Side-chain swaps in a minibinder against an ACB domain-containing protein

The target is an ACB domain-containing protein from leaf beetles (Chrysomelidae), and the sequence used here may represent a single domain of it. Its binding site is mostly helical and mixes exposed aromatic and aliphatic side chains with several positively charged ones.

Target sequence: MLFMGVYYQSEQEKKFKTACETARKLSKRTPNNEVIELYSLYKQATVGNINVAKPADEFARKKWEAWHSKRGVTVNKAKEQYVAKVKYLSGVYT

Starting binder, 66 residues: NPVLVLSIVRAQFIIEMLKDILPKKLAGSGEDGISPKHQKEVIEDIEYFENLLKKLLKQYKKEKAQ

Backbone model:
């Protein structure tokens, strides 16, 4: 019997980690709103649903709102969306 | 200034993601996921963005004081 679920999760995790490396090197021309979208997917992918109250701090609130917008997206789906978004942004903003 | 706010949040995210790349302890082996050279590059990037964040926060405070 093969651990097929483990193999698929391992390959998805490799793609996700590679995308994080690509995101580290994204062009400074990448619009801030697109990077915030990547943040939202990153938090949903690495933590899951947000479970903290909306903070008063302006910067923390912006990050909270972005992450909160992804509540209900599964961890696996968030990783897929993150990989696709990084690939798109790295291709458009060089 | 909404552009400045978003630039600050962007820097904070990049720093958070970069710190997540670093192993919990620096083993120097490939089994921890990154090489010593790669760890150095990540640390240098963190320093760059932390300095950028300091500059952006100073500008934010200056604009808010006006």
């Amino acid at each position: 019997m093969l651990f097929m679920g483990v193999y698929y999760q391992s390959e998805q995790e490799k793609k996700f980690k590679t995308a994080c490396e690509t995101a580290r090197k994204l062009s400074k021309r990448t619009p801030n709103n697109e990077v915030i979208e990547l943040y939202s997917l990153y938090k949903q992918a690495t933590v899951g649903n947000i479970n903290v109250a909306k903070p008063a701090d302006e910067f923390a609130r912006k990050k909270w709102e972005a992450w909160h917008s992804k509540r209900g997206v599964t961890v696996n789906k968030a990783k897929e969306q993150y990989v696709a978004k990084v690939k798109y942004l790295s291709g458009v903003y060089t | 200034n909404p552009v400045l706010v978003l630039s600050i949040v962007r820097a904070q995210f990049i720093i958070e993601m970069l710190k997540d790349i670093l192993p919990k302890k620096l083993a120097g082996s490939g089994e921890d996921g990154i090489s010593p050279k790669h760890q150095k590059e990540v640390i240098e990037d963190i320093e760059y963005f932390e300095n950028l964040l300091k500059k952006l926060l100073k500008q934010y405070k200056k604009e808010k004081a006006q």

In the starting design, the binder's first helix supplies most of the interface, running from target Phe59 past Asn32 and Val35 to Tyr42. The second helix adds contacts with target Glu21, Arg24, Lys28, Glu58 and Phe59. All structures are computed, and each effect comes from comparing predicted interfaces, not from measurement. Each variant is made from the best design so far and judged against it.

The first variant carries Gln12Tyr, in the first helix, where the binder's glutamine forms a hydrogen bond with target Lys63. For this variant, we would expect binding to be stronger than that of the starting design. The tyrosine gives up the hydrogen bond and rests against target Phe59. Nearby, binder Phe13 gains contact with target Ile36 and Lys63, binder Arg10 settles against target Asn32, and binder Val9 leaves target Ile36, Phe59 and Lys63. In this setting, the gain may come from the pairing of aromatic rings, the accompanying rearrangement, or both. The swap is carried forward.

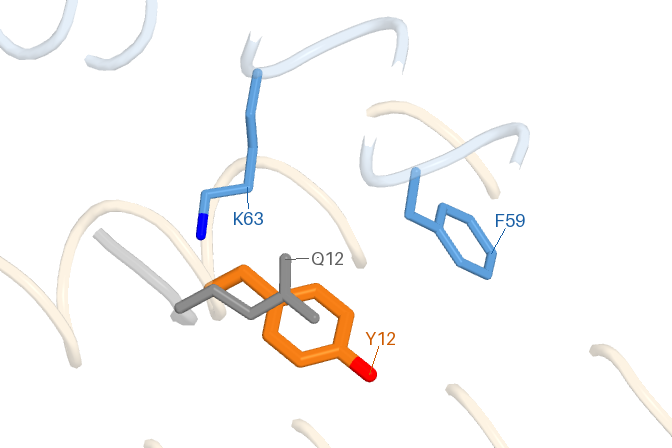
Gln12Tyr beside target Phe59 and Lys63, with the old side chain in gray, the new one in orange and target residues in blue. These views use one predicted model apiece and draw its polar contacts as dashes; the text follows the consensus of the predictions, so the two can differ.

Val5Trp and Ile8Trp alter the start of the same helix, where the valine lies against target Glu58, Phe59 and Lys62 and the isoleucine against Phe59. With both introduced, predicted affinity falls sharply. The binder can no longer be placed reliably, so no new contacts can be assigned. Two tryptophans may be too bulky for the space around target Phe59, though either could be responsible. Neither is kept.

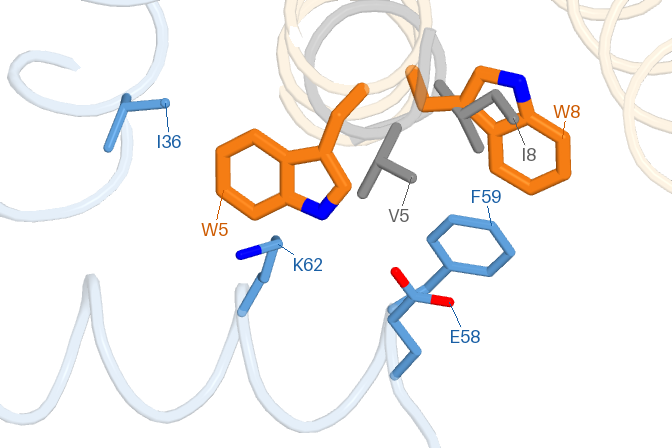
Val5Trp and Ile8Trp, overlaid on the earlier design's pose, with target Ile36, Glu58, Phe59 and Lys62.

The next variant combines Phe13Ala in the first helix with His38Tyr in the second. The phenylalanine touches target Val35, Ile36, Tyr39, Lys63 and Ala66, while the histidine leans on target Glu21 and hydrogen bonds to it. Given these swaps, the binder is predicted to bind the target better. Ala13 touches only target Tyr39, and Tyr38 lies across target Glu21 and Arg24. Binder Val9 regains target Ile36 and Phe59, binder Glu41 no longer sits near the like charge of target Glu21, and binder Val42 loses target Arg24. A small residue may let the first helix seat more comfortably, and tyrosine offers a broader packing surface than histidine, but neither swap is tested alone. Both join Tyr12 in the best design so far.

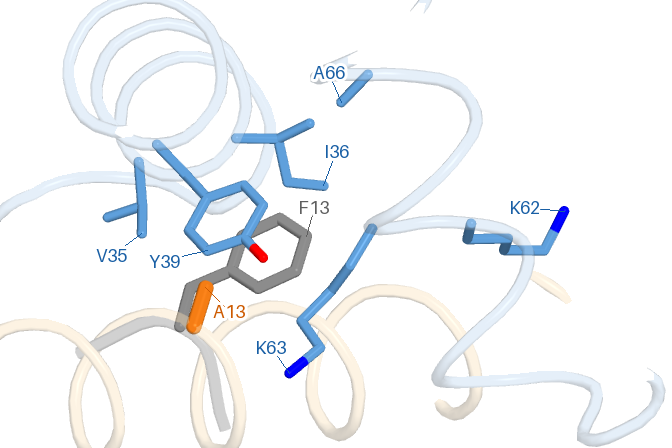
Phe13Ala with target Val35, Ile36, Tyr39, Lys62, Lys63 and Ala66.

Leu6Met and Glu16Arg both fall in the first helix. The leucine touches target Asn32; the glutamate forms salt bridges with target Lys43 and Lys63 and rests against Tyr39, to which it also hydrogen bonds. The pair appears to impair predicted binding severely, and the variant has no dependable placement on the target. Putting a positive charge beside two lysines is the likelier cause, although the methionine's share is not separated out.

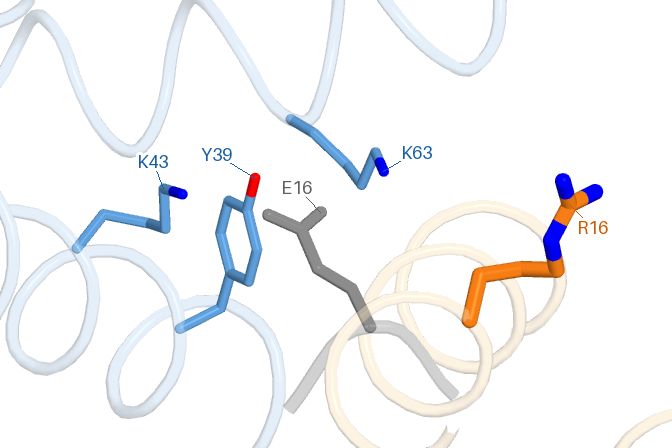
Glu16Arg, overlaid on the earlier design's pose, with target Tyr39, Lys43 and Lys63.

A single swap, Ile21Arg, is made farther along the first helix, where the isoleucine only grazes target Arg24. The predicted outcome for binding is essentially no change. The arginine forms a salt bridge with target Glu21, while binder Tyr38 gains a hydrogen bond to that glutamate and loses its contact with target Arg24. These changes may cancel, and exposed salt bridges often add little because water competes for both partners. The swap is not adopted.

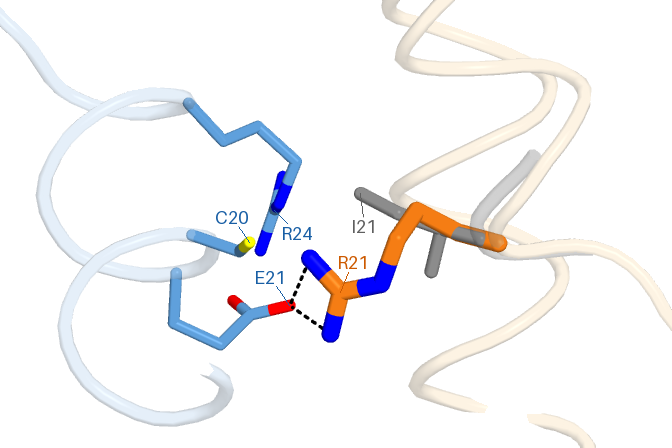
Ile21Arg with target Cys20, Glu21 and Arg24.

Leu6Ala shortens the side chain beside target Asn32, and Tyr12Gln, made with it, removes the ring that now lies against target Phe59 and Lys63. After these swaps, the binder is expected to hold the target about as tightly as the best design so far does. Ala6 still reaches target Asn32, and Gln12 both touches and hydrogen bonds to target Lys63. Binder Val9 picks up target Lys63, binder Val42 picks up target Arg24, and binder Arg10 adds a hydrogen bond to the backbone of target Lys28. These additions may offset the lost aromatic contact.

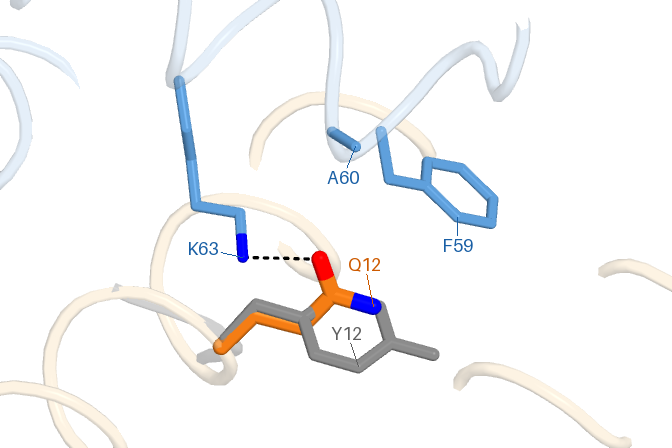
Tyr12Gln with target Phe59, Ala60 and Lys63.

Tyr12Gln is then made alone, again taking the tyrosine away from target Phe59 and Lys63. For this variant, we would expect binding on par with the best design so far. The glutamine lies against target Lys63 without a hydrogen bond. Because the opposite swap helps in the starting design, the value of tyrosine seems to depend on its surroundings, fading once the binder has Ala13 and Tyr38. Tyr12 stays in place.

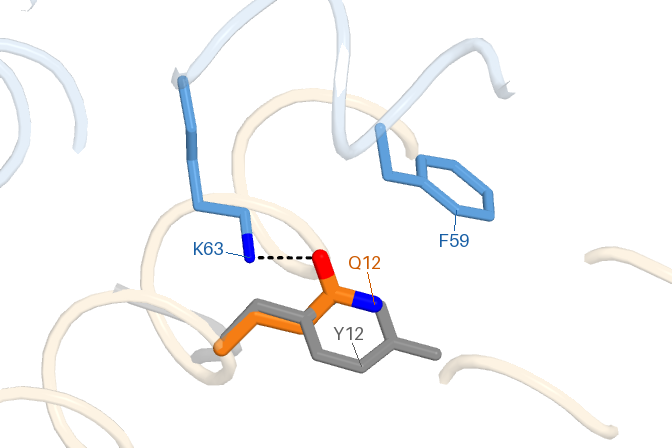
Tyr12Gln with target Phe59 and Lys63.

Another variant pairs Leu6Ala with Ile21Arg, replacing the leucine on target Asn32 and the isoleucine at the fringe of target Arg24. With the two introduced, computed affinity holds steady. Ala6 keeps the contact with target Asn32, and Arg21 bridges to target Glu21. As before, binder Tyr38 trades target Arg24 for a hydrogen bond to Glu21, and binder Arg10 reaches the backbone of target Lys28. The extra polar contacts apparently bring no net benefit.

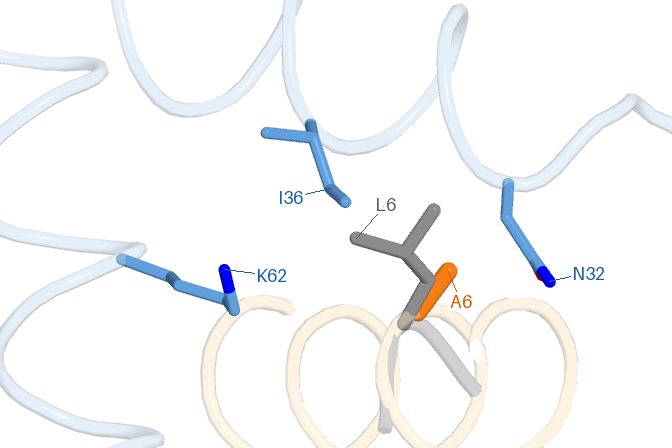
Leu6Ala with target Asn32, Ile36 and Lys62.

Leu6Ala by itself trims a leucine whose only steady partner is target Asn32. If the binder is given this swap, it is predicted to bind much as before. The alanine retains that partner, and binder Arg10 again hydrogen bonds to the backbone of target Lys28. The outer part of the leucine therefore seems to contribute little.

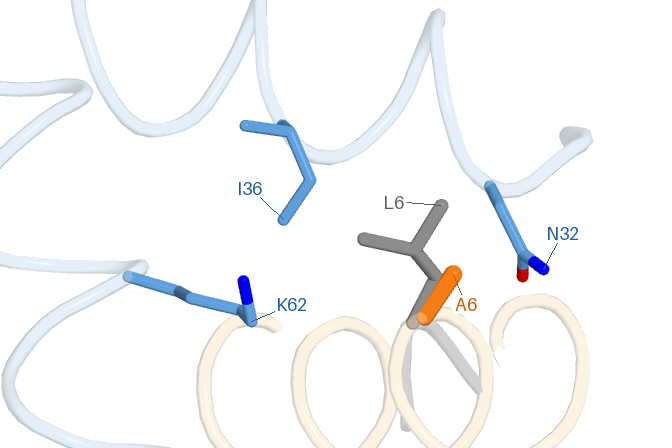
Leu6Ala beside target Asn32, Ile36 and Lys62.

Tyr12Gln and Ile21Arg together replace the ring on target Phe59 and Lys63 and the isoleucine that brushes target Arg24. The combination appears to have no real effect on modelled binding. Gln12 touches target Lys63, and Arg21 lies against target Cys20 while pairing with Glu21. Binder Arg10 gains the backbone bond to target Lys28, and binder Tyr38 loses target Arg24. Each swap is neutral alone, and they show no sign of cooperating.

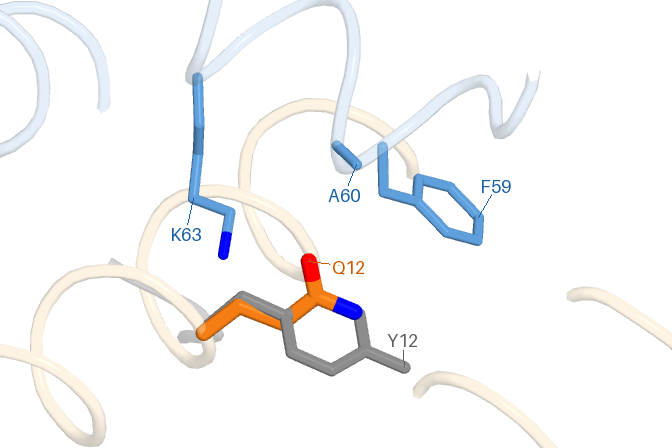
Tyr12Gln beside target Phe59, Ala60 and Lys63.

Two swaps are made next: Ile21Arg, at the marginal contact with target Arg24, and Gln39Leu, at a second-helix position with no lasting target contact. The computed outcome is no appreciable change in binding. Arg21 pairs with target Glu21, touches Cys20 and hydrogen bonds to its backbone, while binder Tyr38 again exchanges target Arg24 for a bond to Glu21. Leu39 finds no steady partner either, which probably explains why its added hydrophobicity goes unused.

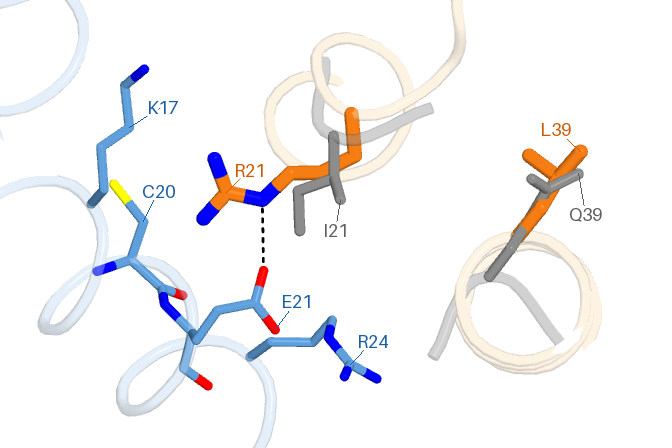
Ile21Arg and Gln39Leu with target Lys17, Cys20, Glu21 and Arg24.

Arg10Leu replaces a first-helix arginine that hydrogen bonds to the backbone of target Ser27 and Thr30 and lies against Asn32 and Val35. After this swap, the binder is predicted to hold the target more loosely than the best design so far does. The leucine touches target Asn32, Val35 and Ile36, but its side chain cannot donate hydrogen bonds. Binder Ser7 loses its bond to target Asn32, and binder Val9 and Tyr48 lose target Ile36 and Lys28, respectively. New contacts from binder Leu6, Ala13 and Glu16 to target Ile36, Lys63 and Lys43, in that order, do not make up the difference. The arginine's bonds to the backbone probably help to position the whole binder.

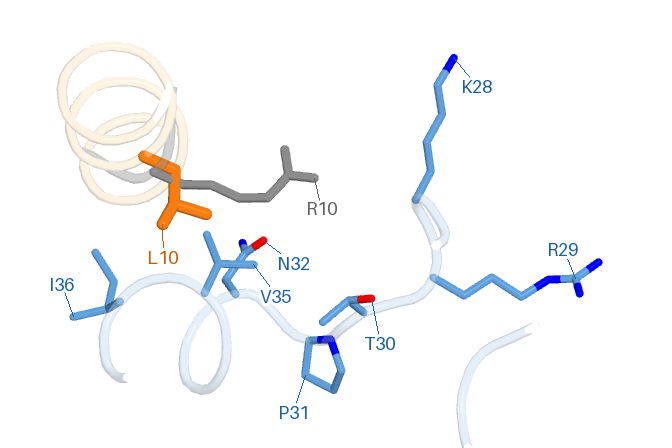
Arg10Leu with target Lys28, Arg29, Thr30, Pro31, Asn32, Val35 and Ile36.

Arg10Asp removes the same arginine from its contacts with target Ser27, Thr30, Asn32 and Val35. For this variant, we would expect binding to be far weaker than that of the best design so far. No trustworthy arrangement of the complex emerges. Aspartate is short and negatively charged, so it plausibly loses the packing that leucine preserves and is also a poor partner for backbone carbonyl oxygens. The binder keeps Arg10.

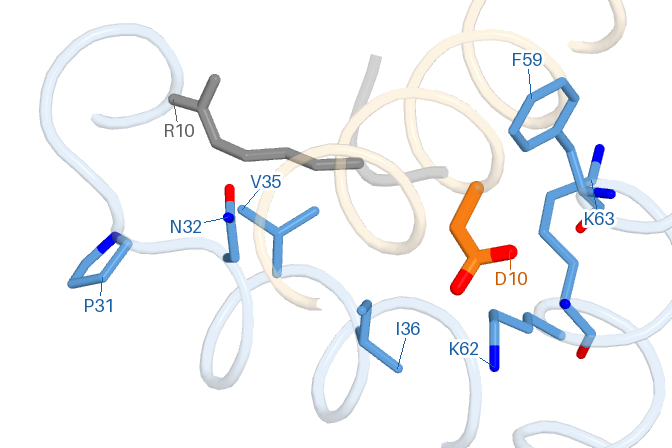
Arg10Asp, overlaid on the earlier design's pose, with target Pro31, Asn32, Val35, Ile36, Phe59, Lys62 and Lys63.

Ser7Thr alters a first-helix serine that hydrogen bonds to target Asn32. With threonine introduced, predicted affinity stays about level. The hydrogen bond persists, suggesting that the shared hydroxyl group does the same job and the added methyl group is simply tolerated.

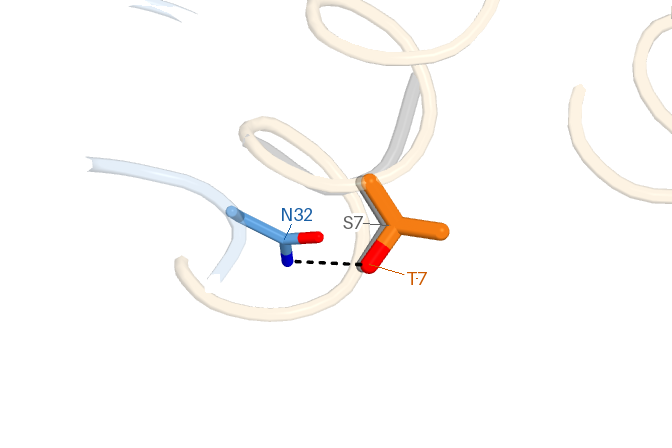
Ser7Thr with target Asn32.

Tyr12Gln, at the contact with target Phe59 and Lys63, is now combined with Ser29Lys, at a binder loop position that has no consistent partner on the target. Given both, the binder is expected to bind about as well as before. Gln12 rests on target Lys63, and Lys29 forms no stable contact. The loop residue probably lies too far from the interface for its new charge to matter.

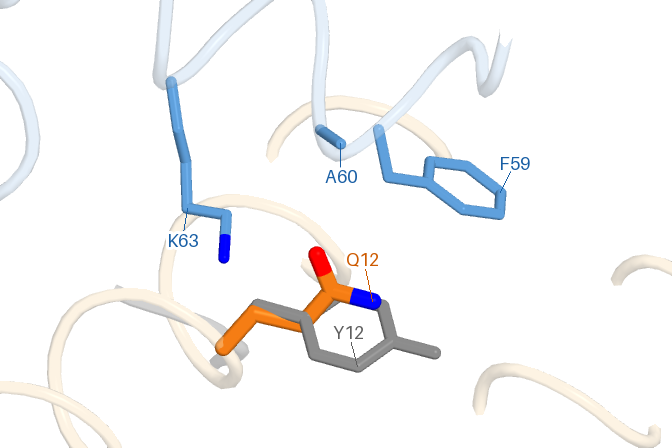
Tyr12Gln near target Phe59, Ala60 and Lys63.

Leu6Phe enlarges the residue on target Asn32, and the accompanying Glu41Tyr replaces a second-helix glutamate that forms a salt bridge with target Arg24. Together they appear to leave predicted binding unchanged. Phe6 extends over target Asn32, Ile36 and Lys62, Tyr41 only skims target Arg24, and binder Arg10 adds the backbone bond to target Lys28. Broader packing may balance the lost salt bridge, or both changes may be unimportant.

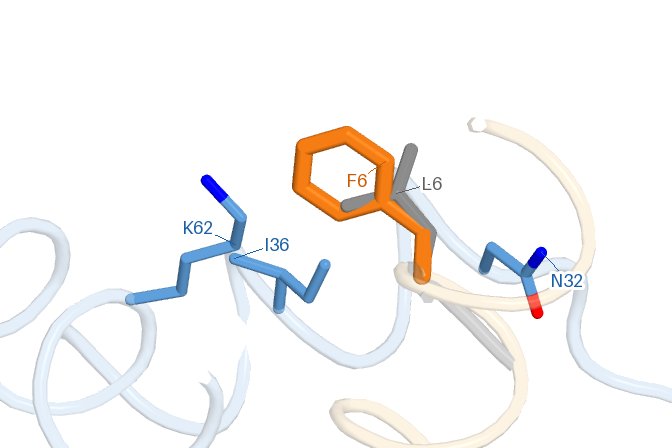
Leu6Phe with target Asn32, Ile36 and Lys62.

A polar swap, Leu6Asn, is made at the leucine that touches target Asn32. The modelled outcome for binding is no meaningful change. The new asparagine lies against the same target residue. As alanine also serves here, this contact seems not to require a large hydrophobic side chain.

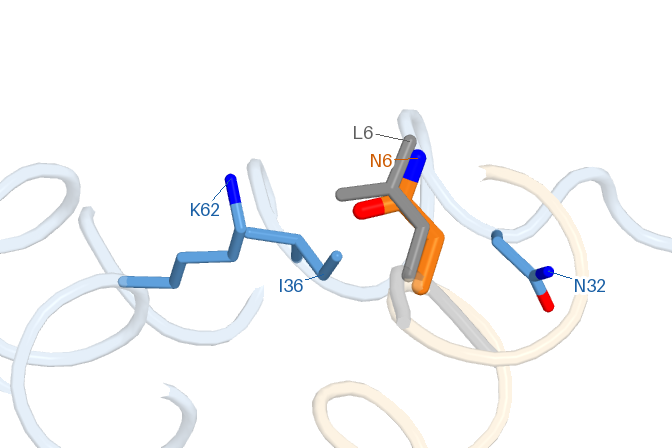
Leu6Asn with target Asn32, Ile36 and Lys62.

The best design overall carries Gln12Tyr, Phe13Ala and His38Tyr. It is predicted to bind far better than the starting design, and its interface is modelled with confidence.

Final binder: NPVLVLSIVRAYAIIEMLKDILPKKLAGSGEDGISPKYQKEVIEDIEYFENLLKKLLKQYKKEKAQ

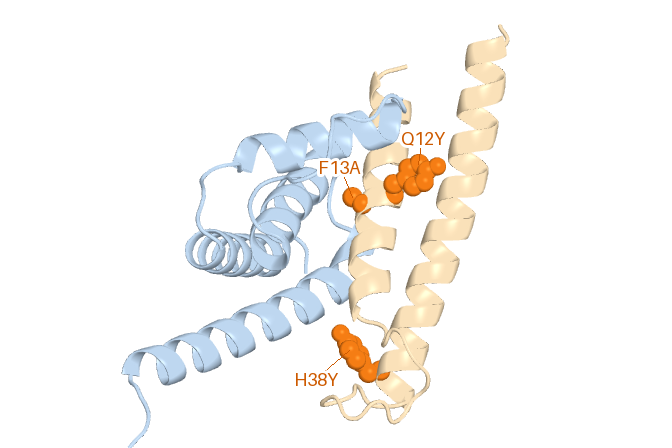
The final complex, with the target in pale blue, the binder in pale orange and the side chains changed by Gln12Tyr, Phe13Ala and His38Tyr as orange spheres.

Against this target, the predictions favor a binder whose first helix combines polar anchors with modestly sized packing residues. The clearest requirement is arginine at binder position 10, which reaches the backbone of target Ser27 and Thr30; leucine there weakens predicted binding, and aspartate does so severely. Glutamate at binder position 16 suits target Lys43 and Lys63, and the aliphatic Val5 and Ile8 of the binder fit around target Phe59. Reversing that charge or placing tryptophans at both aliphatic positions is best avoided, although each warning rests on a double swap.

The predictions also favor a small residue at binder position 13 together with tyrosine at 38, which covers target Glu21 and Arg24. With that pair present, either tyrosine or glutamine serves at position 12. Binder position 7 accepts serine or threonine, position 6 tolerates varied side chains, and nothing is gained from arginine at 21 or from the swaps tried at 29 and 39. Binder Met17 and Asp20 on target Tyr42, binder Asp45 on target Arg24, and the second-helix aromatics Tyr48, Phe49 and Tyr60 also contribute contacts to the modelled interface, but their preferences remain untested.